# Shaping a nanobody against the helices and strands of GrpE

This site on GrpE, a co-chaperone from Alphaproteobacteria, posed a mixed chemical problem. Greasy isoleucines and valines lay among acids and lysines, spread across helices, strands and loops. A binder had to cover the nonpolar surface while finding partners for the polar groups it shielded from water.

Target sequence: MIGCSMSKNKDDELGDIDIEINVDKEDVNEEQPDILQLTNLAKKIEEQEGIISGLKNEKLVARADAVNANKRADKRIADSTRYANTNICKSLLDVSDNLKRAIISIPDEFIDHEVVKKLVTGVQMTSKELTNVLEVNGVKKIKSLHEKFDPNIHQAIQKVDTEEYEPGIVIEVIQDGFMIFDRLLRPAMVTVSQKPSKE

Starting nanobody: QVQLVESGGGLVQAEGSLRLSCLVSGDPDNFDNVGWYRQAPGKQREFVARIEWGSSTKYADSVRGRFTISKDNSKKTLYLQMGSLQPEDTAVYYCRLTEWGWYWGQGTQVTVSS

Here is the predicted structure of the unmutated complex.
């Protein structure tokens, strides 16, 4: 509603109806269907307002689509960045496993050898630093020993008949498993209890 | 921190038996390579028995058939059942956990009198 002097008007828009028309000269003997021309102009204005309204709606939809596309792109970038180091972290697990194997392989006659003790201490310090680096990158060891077997994070290598545990309990961890944030990096390789079979 | 505490040592007569215990505390990364070692007066520390990956056991020749190693994973406790004890078994007995290094207990004295 425009043109009511009591209505509040804040917008100087195309709908503002302040039109000044200077019609100074009339043609002699010419037909002047002023009412018909005004009607045609009003009809054009109505058509153009409809087009403008449609375009405004299309613009609003396009803006919403762009915002949603940017949000999806931002999420993809964040995920790519979060997991960028997955392959190198997975490879470092093999290094960690080999450090453990090296210490286990030391013959018993060398347990009090001073040079060997210094080497073992050095390997232990190196292994601790490697664990810290993995943790900074979101890599955490899967808690497996004495937990219920979960095929999503554990891989059963061996099953052992026992009554000491409920069936389906992890009773030995052969190789540690790891998560990187909320994704599986490597399953834990475990031994699982089972109920003794009676033959 | 991982800590190991031995117990069960003492004085026993020859042909007697003892059971040693080793409690592992401090949330170790694994409990898969654990063993017993001993040091007699004036001698170097020597291997006695070990549990390895896959629950396999290994014994020194001098104790095979007389000693039995076992563990309880839920209690995080390592055991050594020593039978047919002889005076040459007199030593300080240490438990060890191997992860990325060696963790030792403080030892428990076993004395076998003739």
């Amino acid at each position: 509603m425009i043109g009511c002097s009591m209505s509040k008007n804040k917008d100087d828009e195309l709908g503002d109806i302040d039109i000044e028309i200077n019609v100074d000269k009339e043609d002699v003997n010419e037909e002047q269907p002023d009412i018909l021309q005004l009607t045609n102009l009003a009809k054009k204005i109505e058509e153009q307002e409809g087009i403008i309204s449609g375009l405004k709606n299309e613009k609003l939809v396009a803006r919403a689509d762009a915002v949603n596309a940017n949000k999806r792109a931002d999420k993809r970038i964040a995920d790519s960045t979060r997991y960028a180091n997955t392959n190198i972290c997975k490879s470092l697990l093999d290094v960690s496993d080999n450090l453990k194997r090296a210490i286990i392989s030391i013959p018993d006659e060398f347990i009090d050898h001073e040079v060997v003790k210094k080497l073992v201490t050095g390997v232990q310090m190196t292994s601790k630093e490697l664990t810290n680096v993995l943790e900074v990158n979101g890599v955490k060891k899967i808690k497996s020993l004495h937990e219920k077997f979960d095929p999503n994070i554990h891989q059963a290598i061996q099953k052992v008949d026992t009554e000491e545990y409920e069936p389906g309990i992890v009773i030995e961890v052969i190789q540690d498993g790891f998560m990187i944030f909320d994704r599986l990096l490597r399953p834990a390789m475990v031994t699982v209890s089972q109920k003794p079979s009676k033959e | 921190q991982v800590q190991l505490v031995e117990s069960g040592g003492g004085l026993v007569q020859a042909e007697g038996s003892l059971r040693l215990s080793c409690l592992v505390s401090g949330d170790p990364d694994n409990f898969d390579n654990v063993g017993w070692y001993r040091q007699a007066p004036g001698k170097q520390r020597e291997f006695v028995a070990r549990i390895e990956w896959g629950s396999s056991t290994k014994y020194a020749d001098s104790v095979r058939g007389r000693f039995t190693i076992s563990k309880d994973n839920s209690k995080k406790t390592l055991y050594l059942q020593m039978g047919s004890l002889q005076p040459e078994d007199t030593a300080v007995y240490y438990c060890r956990l191997t992860e990325w290094g060696w963790y030792w207990g403080q030892g428990t004295q076993v004395t076998v009198s003739s």

All structures and binding outcomes here were computed, not measured. Residues are numbered sequentially along each chain, without an antibody numbering scheme.

In the starting model, the binder's CDR3 lay against the helices, with W102 among target I103, I106, I111 and V120. Binder R45 and R50 formed salt bridges with target D112 and D108, respectively, while CDR1 and CDR2 reached the strands. Each variant was made from the current lead, initially this design.

## CDR1, CDR2 and the target strands

The G54A variant was predicted to bind the target worse. The backbone of this CDR2 glycine had hydrogen-bonded to target E172. Alanine adds only a methyl group, but the variant could not be placed reliably, so the cause remained unclear.

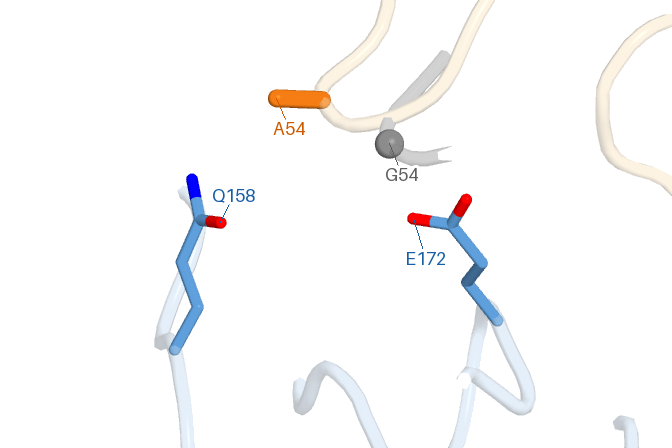
G54A beside target Q158 and E172, with the old side chain gray, the new one orange and target residues blue. Each close-up shows one of several predicted models, with close polar atoms joined by dashes; the text goes by what most predictions agree on, which may be fewer bonds.

With D32N and N33H in CDR1 and W53P in CDR2, recognition of the target was expected to improve. Binder D32 had only grazed target E172, whereas N32 packed against it and made a hydrogen bond, plausibly because a neutral amide approaches an acid more easily. Binder H33 settled against target I104, which N33 had scarcely reached.

Proline gave up the tryptophan's packing on target I174, and the framework lost hydrogen bonds to target I171 and H146. However, binder N30 gained packing on target V173 and a hydrogen bond to its backbone. No edit could be credited alone, and all three entered the current lead.

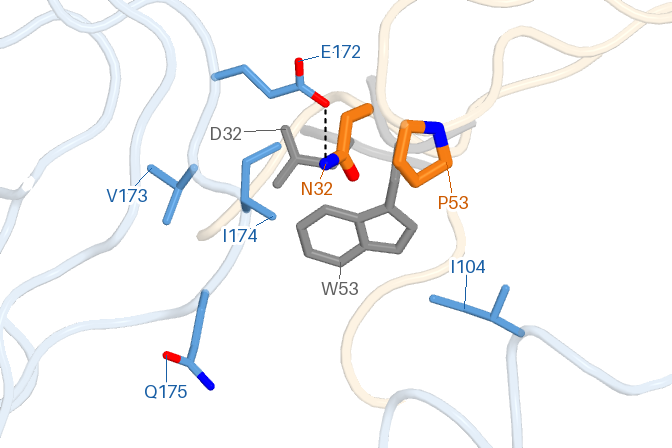
D32N and W53P with target I104, E172, V173, I174 and Q175.

Judged against the current lead, N30S with the CDR3 edits T98I and W100Y conferred diminished predicted binding. The shorter serine lost asparagine's hold on target V173. Binder I98 still rested on target I104, while Y100 exchanged packing on target K100 and S127 for a backbone hydrogen bond to Q124. A new salt bridge from binder D27 to target K143 apparently did not compensate.

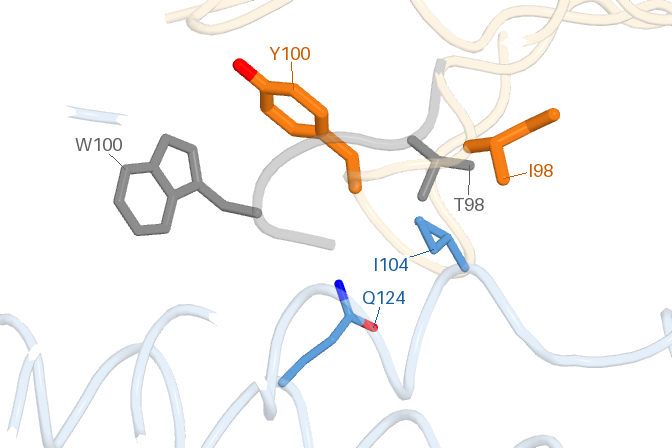
W100Y and T98I near target I104 and Q124, with the old binder laid onto the new pose.

The H33F variant bound worse in the prediction. Phenylalanine packed on target I104 as histidine had, but binder N30 lost its hydrogen bond to the backbone of target V173. The larger, nonpolar ring may have shifted CDR1.

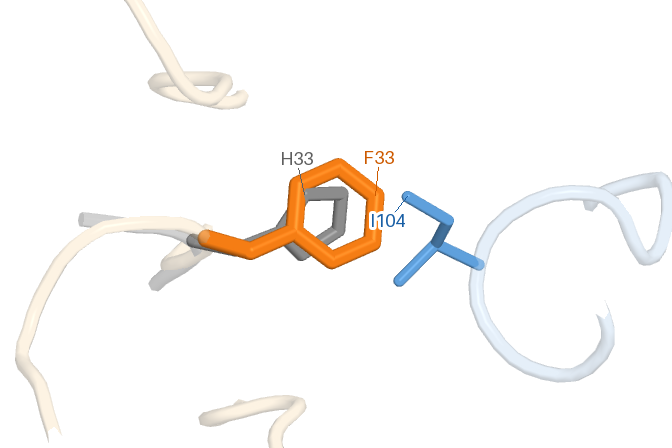
H33F beside target I104.

## CDR3 and its neighbors along the helices

When R50L, E99Y and Y103V were made, modelled recognition deteriorated sharply, and no dependable complex emerged. In CDR3, E99 and Y103 had only brushed target K100 and Q124. Leucine could not replace the salt bridge from CDR2's R50 to target D108, making that edit a plausible but untested cause.

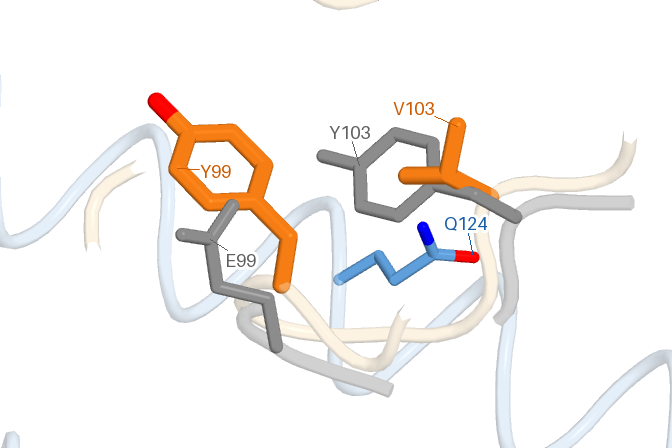
E99Y and Y103V near target Q124.

Relative to the current lead, G54H, T98Y and W102I conferred greatly diminished predicted binding. Binder G54 had bonded to target E172, T98 had rested on target I104, and W102 had covered the hydrophobic helical patch. Isoleucine offers much less surface than tryptophan, while the other edits added bulk. Without a trustworthy pose, these effects could not be separated.

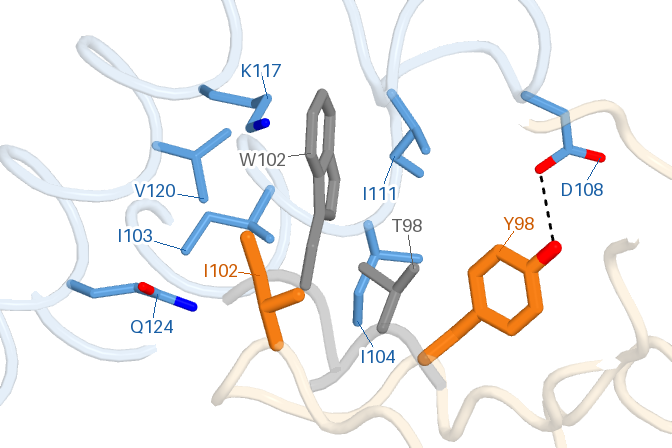
W102I and T98Y among target I103, I104, I111 and V120.

The N30K, F31Y and E99D variant was computed to bind far worse. Binder F31 and E99 had made only glancing contact with target L145 and K100, whereas N30 had hydrogen-bonded to target V173. Disturbing CDR1 may have mattered, but the new placement was too uncertain to tell.

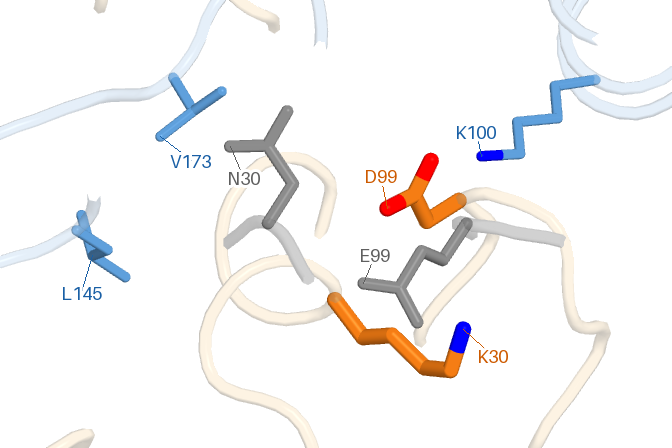
N30K and E99D with target K100, L145 and V173.

With T98W, G101Y and W102F, recognition was expected to deteriorate severely. These edits put large rings where the binder had met target I104 and skimmed I103, V120 and Q124, and they shrank the ring on the hydrophobic patch. Crowding in CDR3 was a reasonable guess, though no credible complex was available to check it.

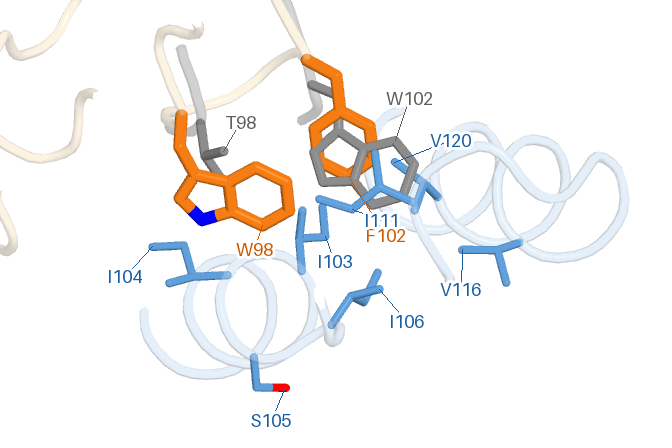
W102F and T98W among target I103, I104, I106, I111 and V120.

Judged against the current lead, R96W conferred much weaker predicted binding. This CDR3 arginine had formed a salt bridge with target D108. Tryptophan removed the charge and introduced a rigid ring, either of which might explain why the binder found no settled position.

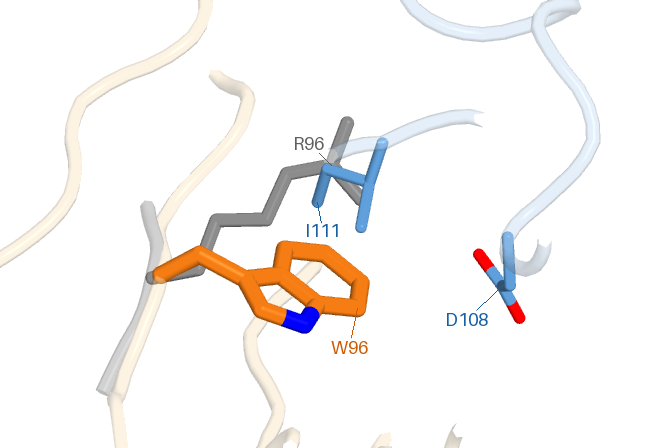
R96W beside target D108 and I111.

The N32H, G54R and W102F variant was predicted to bind far worse, with no reliable arrangement on the target. Binder N32 and G54 had both hydrogen-bonded to target E172, so the strand and the helical patch were altered together. Every variant replacing binder W102 had fared badly, although none changed it alone.

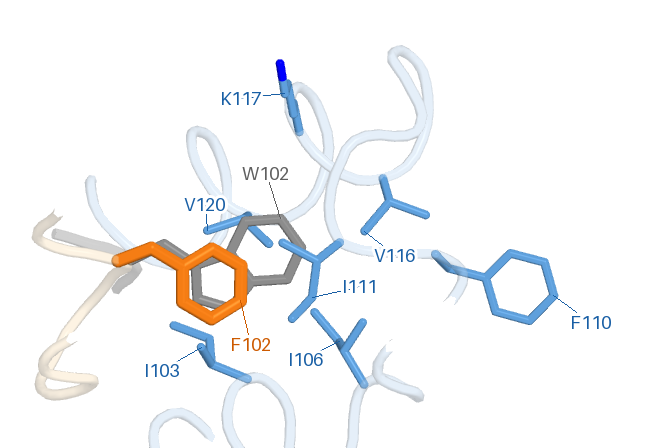
W102F among target I103, I106, F110, I111, V116, K117 and V120.

Once P53R, W100K and G101Y were made, computed recognition deteriorated greatly. Binder P53 and G101 had hardly engaged the target, but W100 had packed against target K100 and S127. A lysine there would lose aromatic packing and might repel the target's lysine, though the modelled placement was too doubtful to confirm this.

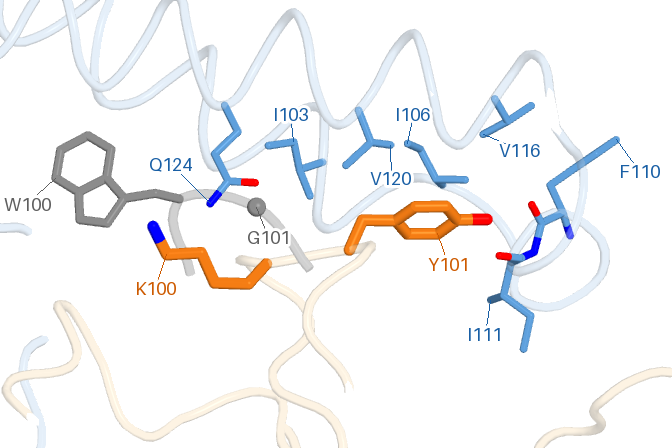
W100K and G101Y near target I103, I106, V120 and Q124, with the variant laid onto the earlier design's pose.

## Around target D108 and I104

Compared with the current lead, R96Y conferred diminished binding in the model. Tyrosine made no lasting contact where arginine had paired with target D108. Binder R45 also lost its packing on target I111, although W102 gained contact with target K117. Together with R96W, this suggested that an aromatic ring was a poor substitute for the positive charge.

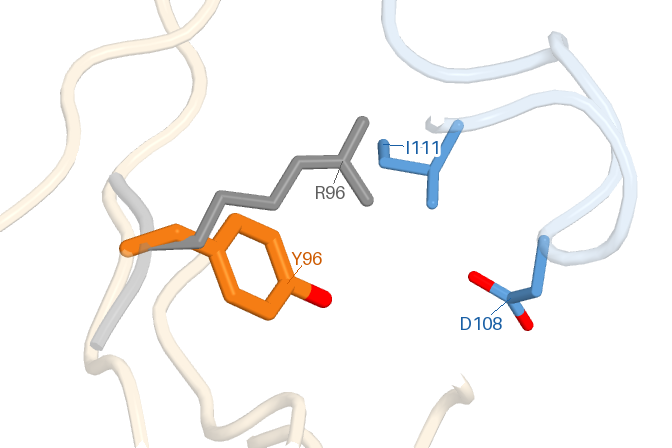
R96Y beside target D108 and I111.

The H33F, R50Y and P53S variant was expected to bind far worse. It repeated an unfavorable edit beside target I104, removed a salt bridge to target D108, and replaced a proline that had lightly touched target E172. These costs may have accumulated, but no convincing pose showed how.

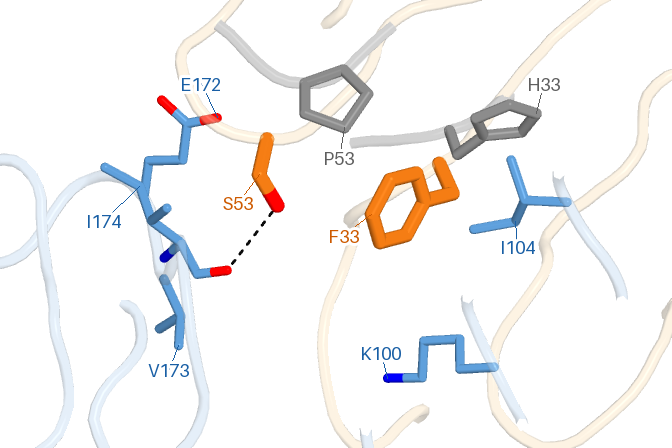
H33F and P53S with target K100, I104, E172, V173 and I174.

When H33I was made, predicted recognition deteriorated. Isoleucine only grazed target I104, and binder N30 lost both its packing and its hydrogen bond at target V173, although binder W100 gained contact with target I103. As with phenylalanine, greater hydrophobicity did not help, perhaps because histidine also positioned the rest of CDR1.

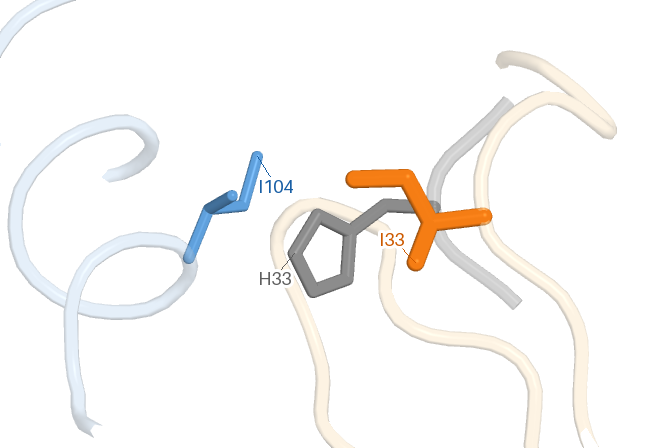
H33I beside target I104.

## Between the helices and the strands

Judged against the current lead, W100Y conferred improved predicted binding. Tyrosine preserved the packing on target K100 and S127 and added a hydrogen bond to target D176. A ring bearing a hydroxyl seemed to suit this partly polar surface, and the edit joined the current lead. The earlier setback involving W100Y therefore probably arose from N30S, T98I or the combination.

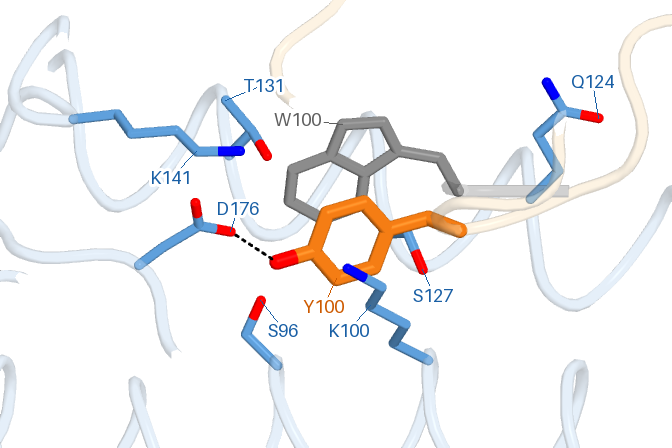
W100Y with target K100, Q124, S127, K141 and D176.

The N30R, R50K and G54R variant was predicted to bind better. Binder R30 gave up asparagine's hydrogen bond but packed on target V173 and D176. Binder K50 preserved the salt bridge to target D108, and R54 kept the backbone hydrogen bond to target E172, so glycine was not essential there.

CDR1 also changed partners. Binder D27 paired with target K143, D29 left target K141 for K143 and the backbone of S144, and N32 lost its hydrogen bond to target E172. The benefit could not be assigned to a single edit, and all three were carried forward.

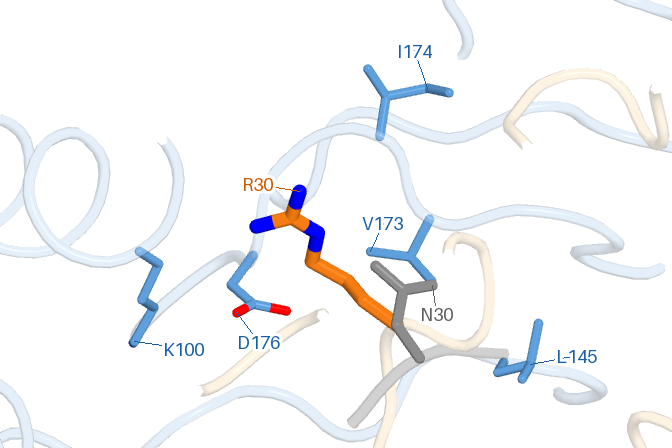
N30R with target K100, L145, V173, I174 and D176.

## The whole interface

The best design combined N30R, D32N, N33H, R50K, W53P, G54R and W100Y. It was predicted to bind far better than the starting nanobody, with a confidently modelled interface.

Final sequence: QVQLVESGGGLVQAEGSLRLSCLVSGDPDRFNHVGWYRQAPGKQREFVAKIEPRSSTKYADSVRGRFTISKDNSKKTLYLQMGSLQPEDTAVYYCRLTEYGWYWGQGTQVTVSS

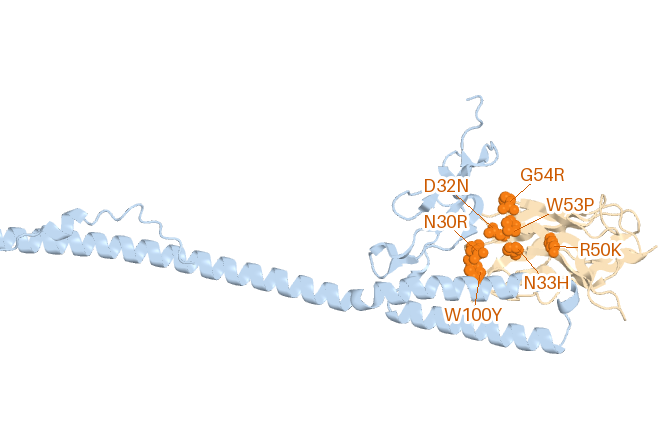
The final complex, with the target pale blue, the binder pale orange and side chains that differ from the start as orange spheres.

Along the helices, the predictions favored hydrophobic cover bordered by positive charge. Binder W102 covered target I103, I106, I111 and V120, with framework Y37 and W104 also against I111. Binder R96 and either lysine or arginine at position 50 paired with target D108, while R45 paired with target D112.

Toward the strands, they favored side chains that combined packing with polarity: binder H33 on target I104, Y100 between target K100 and D176, and a neutral N32 beside target E172. Asparagine or arginine at binder position 30 reached target V173, and position 54 engaged target E172 through its backbone.

The predictions argued against aromatic replacements for binder R96, purely hydrophobic replacements for H33 and, for unclear reasons, alanine at position 54. On the weaker evidence of combined edits, they also discouraged shrinking W102, removing the charge at position 50, or putting large rings at positions 98 and 101.